Nanobody swaps against a DUF2004 domain protein

The binder, a nanobody, covers a surface of an alphaproteobacterial DUF2004 domain-containing protein where helices, strands and loops meet, mixing aromatic and aliphatic side chains with acidic ones. All structures and binding outcomes here come from prediction rather than experiment.

Target sequence: MSIDERERDAREKIKALYGTPEGEFGPTLFVSHHKEELETDYWTDTYSTDAPTAEQILDSLVLVDTWSSEDDDNVDTYDFSLPNEATNYLLSARFEDGEVVEVSMES

Starting nanobody: QVQLQESGGGLVQPGGSLRLSCAASGFLISDYDLRWYRQAPGEEREFVAFILGPDNLTNYADSVKGRFTISRDNGKNTLYLQMNSLKPEDTAVYFCVAKYRGQPESWGQGTQVTVSS

Folding the sequences together gives this model.
């Protein structure tokens, strides 16, 4: 599976987890935390609205790193964050056997 | 070499309290994301709580919210889990986990907590 295919799968899984019990400490917290902490100007400047939807925020995520969770040549982890370096927090998606098995909020 | 060692587990009656410690060596915990997980026999590991980054953003699984408090003492390089109002379903091996961005996570060996009358 190519990096482009994995990135697409990770983005889809992140969105699918939002609002579910499994996504409570990943995508759901990531959205609510940043809606609370970032200033209105960031939302207006970046999204042309002062109240973007969760989908708008999650669709805008930027891939900022890829790495191996097992310290080997198998890149299995994809780190996303908000545009314009707005935050030090990440959503980190980890693959096992070609599928995303975990999405976590990290710093 | 990143090393984590849990302590403070034991046998306690329902309604009792324990404080778990996780002593870190080889790194400064202030730079890491820190988590507690637990695992009961025959079950998958379950998230308990985290404290993220230098900003100390904390959160808890619903099953422990209001009863458990995660904290860290950067001066002692130690992560804590204060567990109050313990219930039999809290019985598990508790693990601390440290994660630095872009690197594999490091796990402690675990400490047993048993809540039983």
């Amino acid at each position: 599976m190519s990096i482009d295919e994995r990135e697409r799968d990770a983005r889809e899984k992140i969105k699918a987890l939002y609002g579910t019990p499994e996504g409570e400490f990943g995508p759901t917290l990531f959205v609510s935390h940043h809606k609370e902490e970032l200033e209105t100007d960031y939302w207006t400047d970046t999204y042309s609205t002062d109240a973007p939807t969760a989908e708008q925020i999650l669709d805008s995520l930027v891939l900022v790193d890829t790495w191996s969770s097992e310290d080997d040549d198998n890149v299995d982890t994809y780190d996303f964050s908000l545009p314009n370096e707005a935050t030090n927090y990440l959503l980190s998606a980890r693959f096992e056997d070609g599928e995303v098995v975990e999405v976590s909020m990290e710093s | 070499q990143v090393q984590l060692q849990e302590s403070g587990g034991g046998l306690v009656q329902p309604g009792g309290s324990l404080r778990l410690s996780c002593a870190a060596s080889g790194f400064l915990i202030s730079d890491y994301d820190l988590r507690w997980y637990r695992q009961a026999p025959g079950e998958e590991r379950e998230f308990v709580a985290f404290i993220l980054g230098p900003d100390n953003l904390t959160n808890y699984a619903d099953s422990v919210k209001g009863r458990f408090t995660i904290s860290r003492d950067n001066g002692k390089n130690t992560l804590y889990l204060q567990m109050n109002s313990l219930k039999p379903e809290d019985t598990a091996v508790y693990f601390c986990v440290a994660k630095y961005r872009g690197q594999p996570e490091s796990w402690g060996q675990g400490t047993q907590v048993t809540v039983s009358s």

Numbering runs sequentially along each chain, not by an antibody scheme. Swaps are always in the binder. Each candidate is built on and compared with the reference, the best design so far, initially the starting nanobody.

The first candidate combines G53L in CDR2 with K99Q and G102S in CDR3. G53 hydrogen-bonds through its backbone to target S107, K99 packs on target W67 and salt-bridges E106, and G102 grazes W67. The variant is predicted to lose affinity. S102 bonds to target D65 and L53 adds a backbone bond to Y89, but Q99 hardly reaches its partners. Leaving E106 without a salt bridge may be the cost.

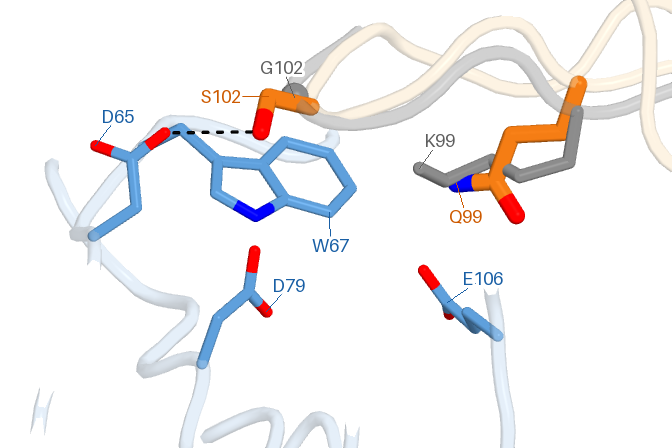
K99Q and G102S near target D65, W67 and E106, with old side chains gray, new ones orange and target residues blue. Only one of the repeated predictions is pictured each time, with dashes for its possible hydrogen bonds; the discussion ignores those that don't recur across predictions.

Next come L57F and G102H. L57, in CDR2, packs on target H33 and Y89, while G102 brushes W67. In the model, this binder underperforms the reference. F57 also reaches target L29 and M105, and H102 bonds to D65, though K99 stops packing on E106. These mostly richer contacts do not explain the result.

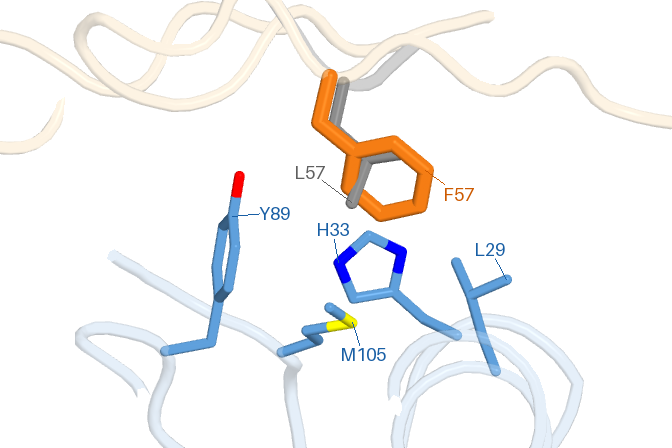
L57F beside target L29, H33, Y89 and M105.

F50Y, L52Q and R101L alter CDR2 and CDR3. F50 rests on target F25 and L29, L52 on Y89 and M105, and R101 on L90 while bonding to the N88 backbone. With these swaps, the predicted hold loosens sharply. No reliable pose emerges. Adding polar groups at a hydrophobic patch and removing the arginine are both plausible causes.

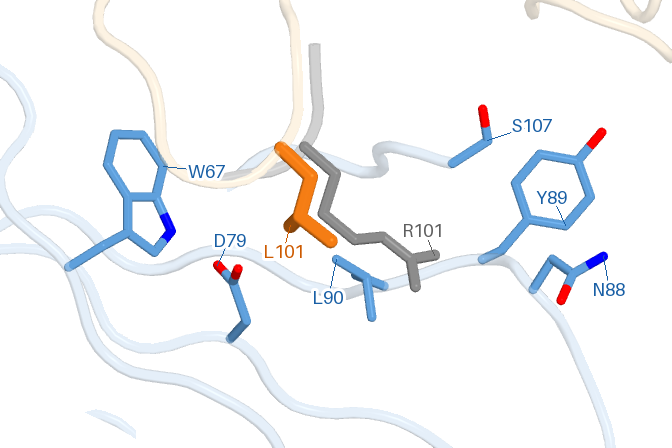
R101L near target N88, L90 and S107, overlaid on the reference pose.

Another candidate carries L52Y, L57I and P104S. L52 and L57 share target Y89, and P104 in CDR3 lies against the target loop at S69 and D71. The set is a large loss for predicted binding. I57 keeps the leucine's contacts and S104 bonds to the S69 backbone, but Y52 only skims Y89 and M105, and binder R35 loses its bond to the M105 backbone. Tyrosine may fit poorly where leucine sat.

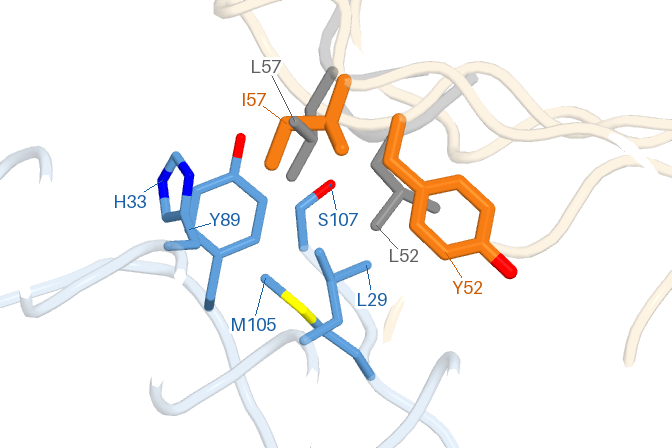
L57I and L52Y beside target H33, Y89 and M105.

D33V, N59S and G102Q touch every CDR. D33, in CDR1, bonds to both the backbone and side chain of target S107, N59 packs on F25, and G102 sits lightly by W67. The variant is expected to lose much of its affinity. The model cannot place it with confidence. Valine's side chain cannot form the aspartate's hydrogen bonds, which makes D33V a suspect.

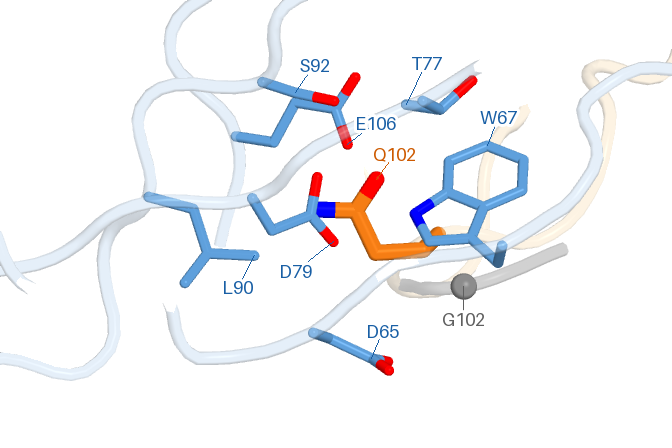
G102Q near target D65, W67 and D79, overlaid on the reference pose.

K99R, R101I and P104Y all fall in CDR3, where the old residues meet target W67 and E106, N88 and L90, and S69 and D71, respectively. The modelled binder falls far short of the reference. R99 bridges target E102 and E106, but I101 lacks the bond to N88 and Y104 makes only glancing contact. The trouble probably lies at 101 or 104.

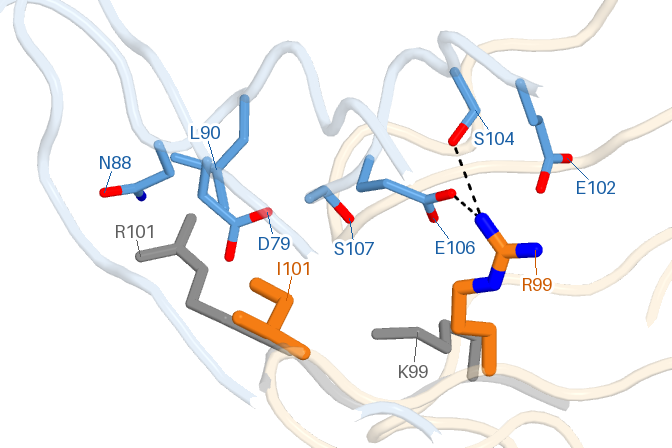
K99R and R101I near target N88, L90, E102 and E106.

D33E and R101T replace the binder residues that bond to target S107 and the N88 backbone. With this pair, the computed hold weakens greatly, and no dependable pose is found. Glutamate keeps the charge but may overshoot S107, while threonine lacks arginine's reach and charge. Either could be responsible.

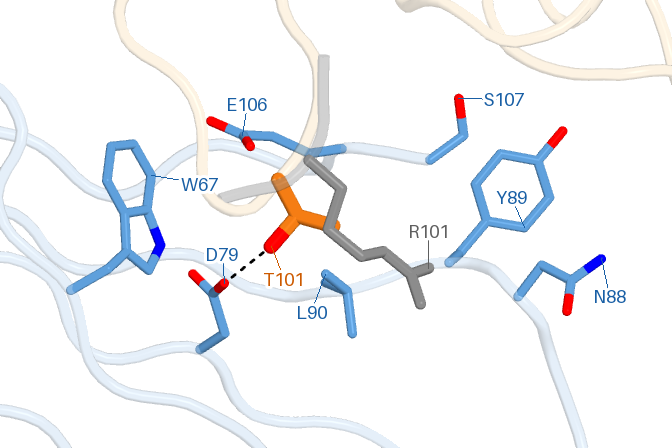
R101T near target N88, L90 and S107.

K99F and R101Q replace the lysine paired with target E106 and the arginine lying on L90. The prediction is a heavy loss for binding, with no trustworthy placement. Stripping both positive charges from a loop facing an acidic surface is a likely reason.

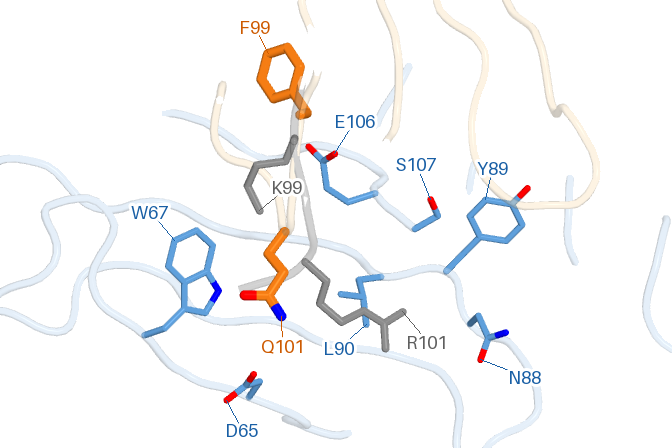
R101Q and K99F near target W67, N88, L90 and E106.

F50W and G102R enlarge the residue on target F25 and L29 and the one just touching W67. This variant is predicted to lose affinity. W50 extends to target M105 and R102 salt-bridges D65, but binder L52 loses M105 and P104 loses S69. The bulkier side chains may displace their neighbors.

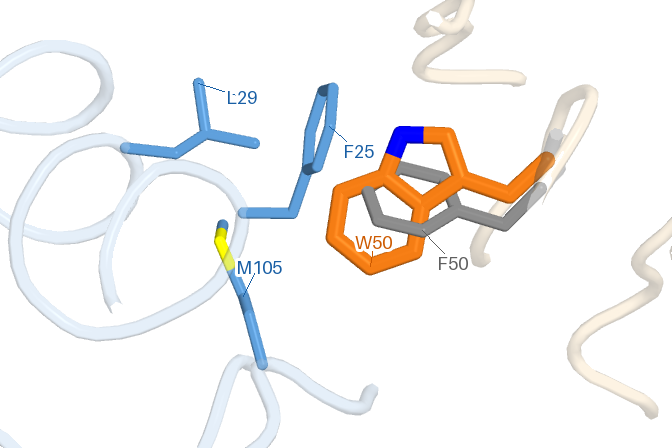
F50W beside target F25, L29 and M105.

N59G and K99S shrink the residue packed on target F25 and the one engaging W67 and E106. In the model, this binder outperforms the reference. G59 and S99 scarcely touch the target, but binder R35 now salt-bridges E106 and L57 packs on M105. The extra room may let these neighbors settle, with R35 taking over the lysine's role. Both swaps are carried forward.

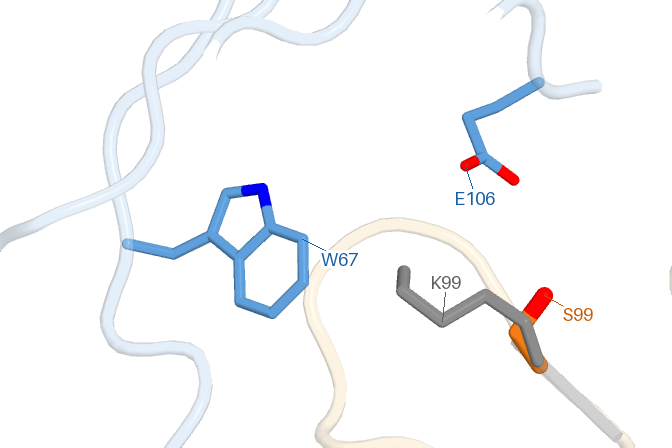
K99S beside target W67 and E106.

D31S and G59N follow. D31, in CDR1, has no lasting target contact, and G59 grazes target F25. With these swaps, the predicted hold loosens. S31 also makes no steady contact, while N59 packs on F25 and L29 and binder F50 loses F25. Positions 50 and 59 may compete for that ring, although D31S could act indirectly.

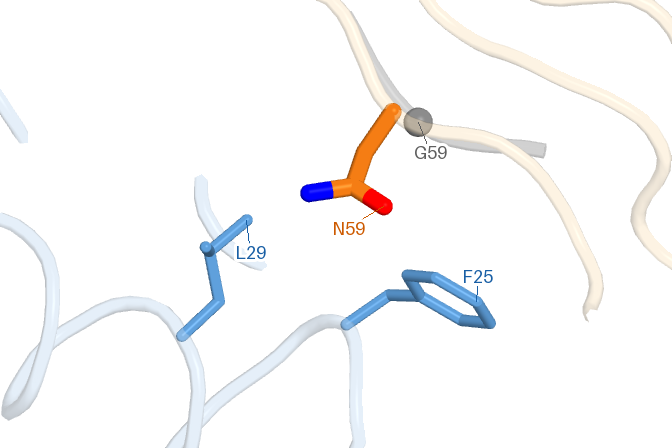
G59N beside target F25 and L29.

The next candidate has D55E and S99R. D55, in CDR2, bonds to and packs on target Y89, and S99 is barely in reach of E106. The pair is a gain for predicted binding. E55 keeps the Y89 contacts despite approaching acidic target E37, and R99 bridges E102 and E106. That charge pairing is the likelier source of the gain, though neither swap is tested alone. Both enter the reference.

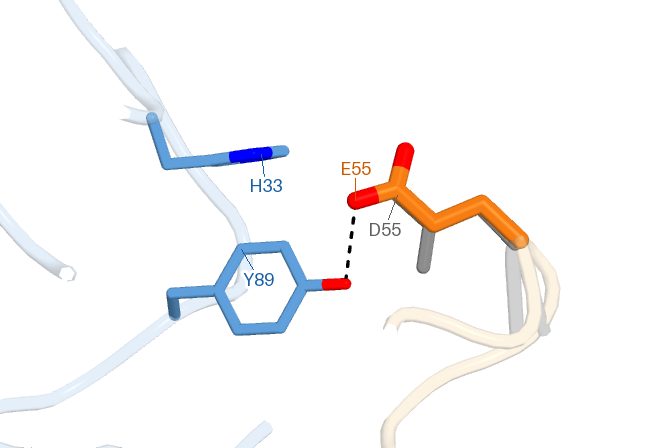
D55E beside target H33 and Y89.

L57F and G102H are tried on this newer background, where L57 packs on target H33, Y89 and M105 and G102 skims W67. The variant is expected to lose affinity. F57 adds L29, and H102 bonds to D65 and packs on W67. Again the contacts offer no clear explanation.

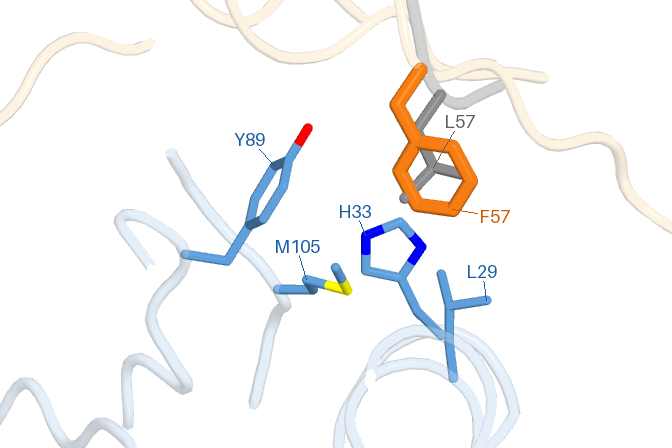
L57F among target L29, H33, Y89 and M105.

G53R and L57R put arginines in place of the glycine bonded to target S107 and the leucine on H33, Y89 and M105. The modelled binder performs far below the reference. R57 salt-bridges target E36 but leaves Y89 and M105, binder E55 loses Y89, and R35 loses its M105 backbone bond. A peripheral salt bridge seems a poor trade for this packing, even with R53 bonding to Y89 and S107 through its backbone.

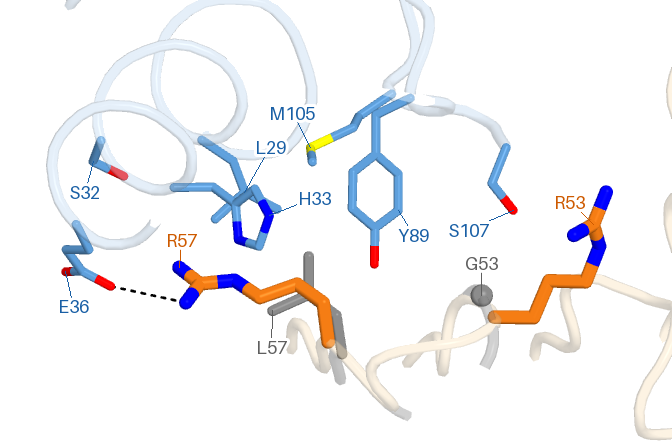
L57R and G53R near target H33, E36, Y89 and S107.

D33Y, E55I and R101K change the residues bonded to target S107, Y89 and N88, respectively. With them, the computed hold slackens drastically, and the pose is too uncertain to read. Lysine preserves the charge at 101, but the set probably disrupts too much hydrogen bonding.

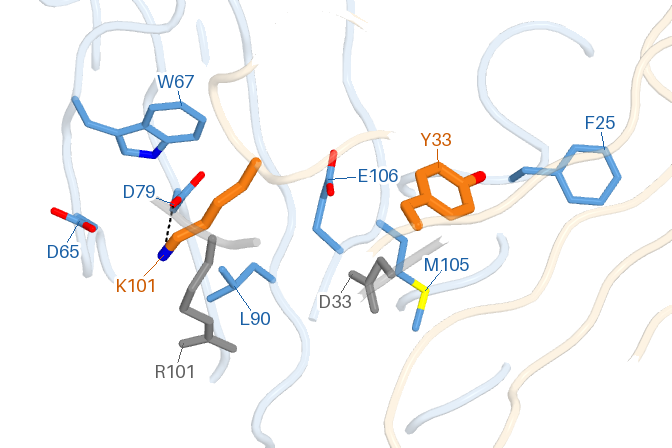
D33Y and R101K near target D79, L90, M105 and E106.

Another candidate joins R35N, F50K and G53P. R35, in CDR1, holds the target M105 backbone and E106, F50 covers F25 and L29, and G53 bonds to S107. This is a major loss for predicted binding. N35 loses steady contact, and K50 takes over its partners instead of covering F25 and L29. P53 only packs on S107, bonding to Y89 instead, and binder L57 leaves Y89. The lost hydrophobic packing probably matters.

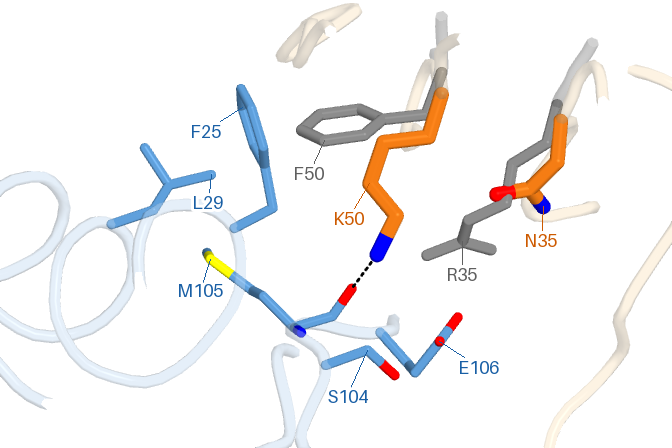
F50K and R35N near target F25, L29, M105 and E106.

F50L, Y100R and G102H come next. F50 packs on target F25 and L29, Y100 in CDR3 has no stable contact, and G102 lightly touches W67. The variant is predicted to gain affinity. L50 keeps F25, R100 brushes W67, and H102 bonds to D65 and packs on W67. Leucine may fit more easily, and extra positive charge may suit the acidic surface. All are carried forward without individual credit, though the result hints that L57F hurt the earlier G102H pairs.

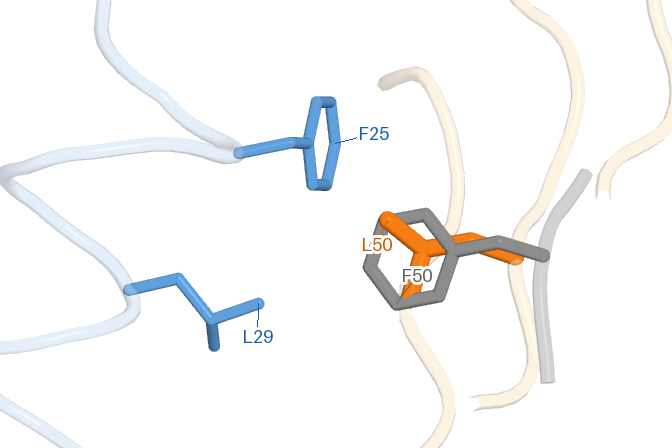
F50L beside target F25 and L29.

L50F and R99Y replace the leucine on target F25 and the arginine bridging E102 and E106. In the model, this binder underperforms the reference. F50 regains L29 and Y99 packs on W67 and E106, but the salt bridges at 99 vanish, as does the bond from binder R35 to the M105 backbone. New bridges from R101 to target D65 and D79 apparently do not compensate.

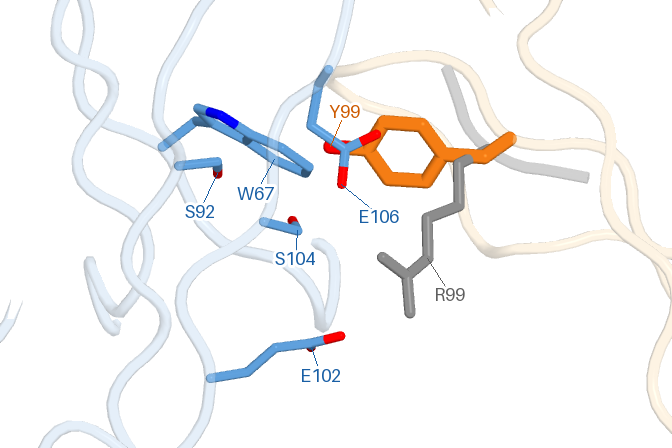
R99Y near target W67, E102 and E106.

The best design overall carries F50L, D55E, N59G, K99R, Y100R and G102H. It has a confidently modelled interface and is predicted to bind far better than the start.

Final nanobody: QVQLQESGGGLVQPGGSLRLSCAASGFLISDYDLRWYRQAPGEEREFVALILGPENLTGYADSVKGRFTISRDNGKNTLYLQMNSLKPEDTAVYFCVARRRHQPESWGQGTQVTVSS

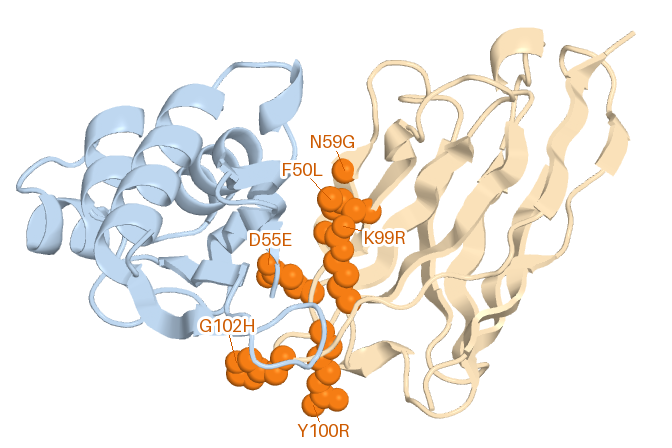
The final complex, with the target pale blue, the binder pale orange and side chains that differ from the start as orange spheres.

For this target, the predictions favor hydrophobic packing flanked by hydrogen bonds and positive charge. Binder F47 and L50 cover target F25, with glycine leaving room at 59. L52 covers target Y89 and M105, L57 meets L29 and H33, and E55 bonds to H33 and Y89. Binder D33 and the G53 backbone anchor target S107, while R35 holds the M105 backbone and E106. In CDR3, the favored pattern is arginine at 99 for target E102 and E106, arginine at 101 over L90, histidine at 102 for D65 and W67, and proline at 104 against the S69 to D71 loop.

The predictions disfavor replacing binder D33, G53 or R101, and putting larger, polar or charged side chains at 50, 52 or 57. Since swaps always come in groups, these are trends rather than isolated effects, and additional contacts alone do not reliably signal stronger predicted binding.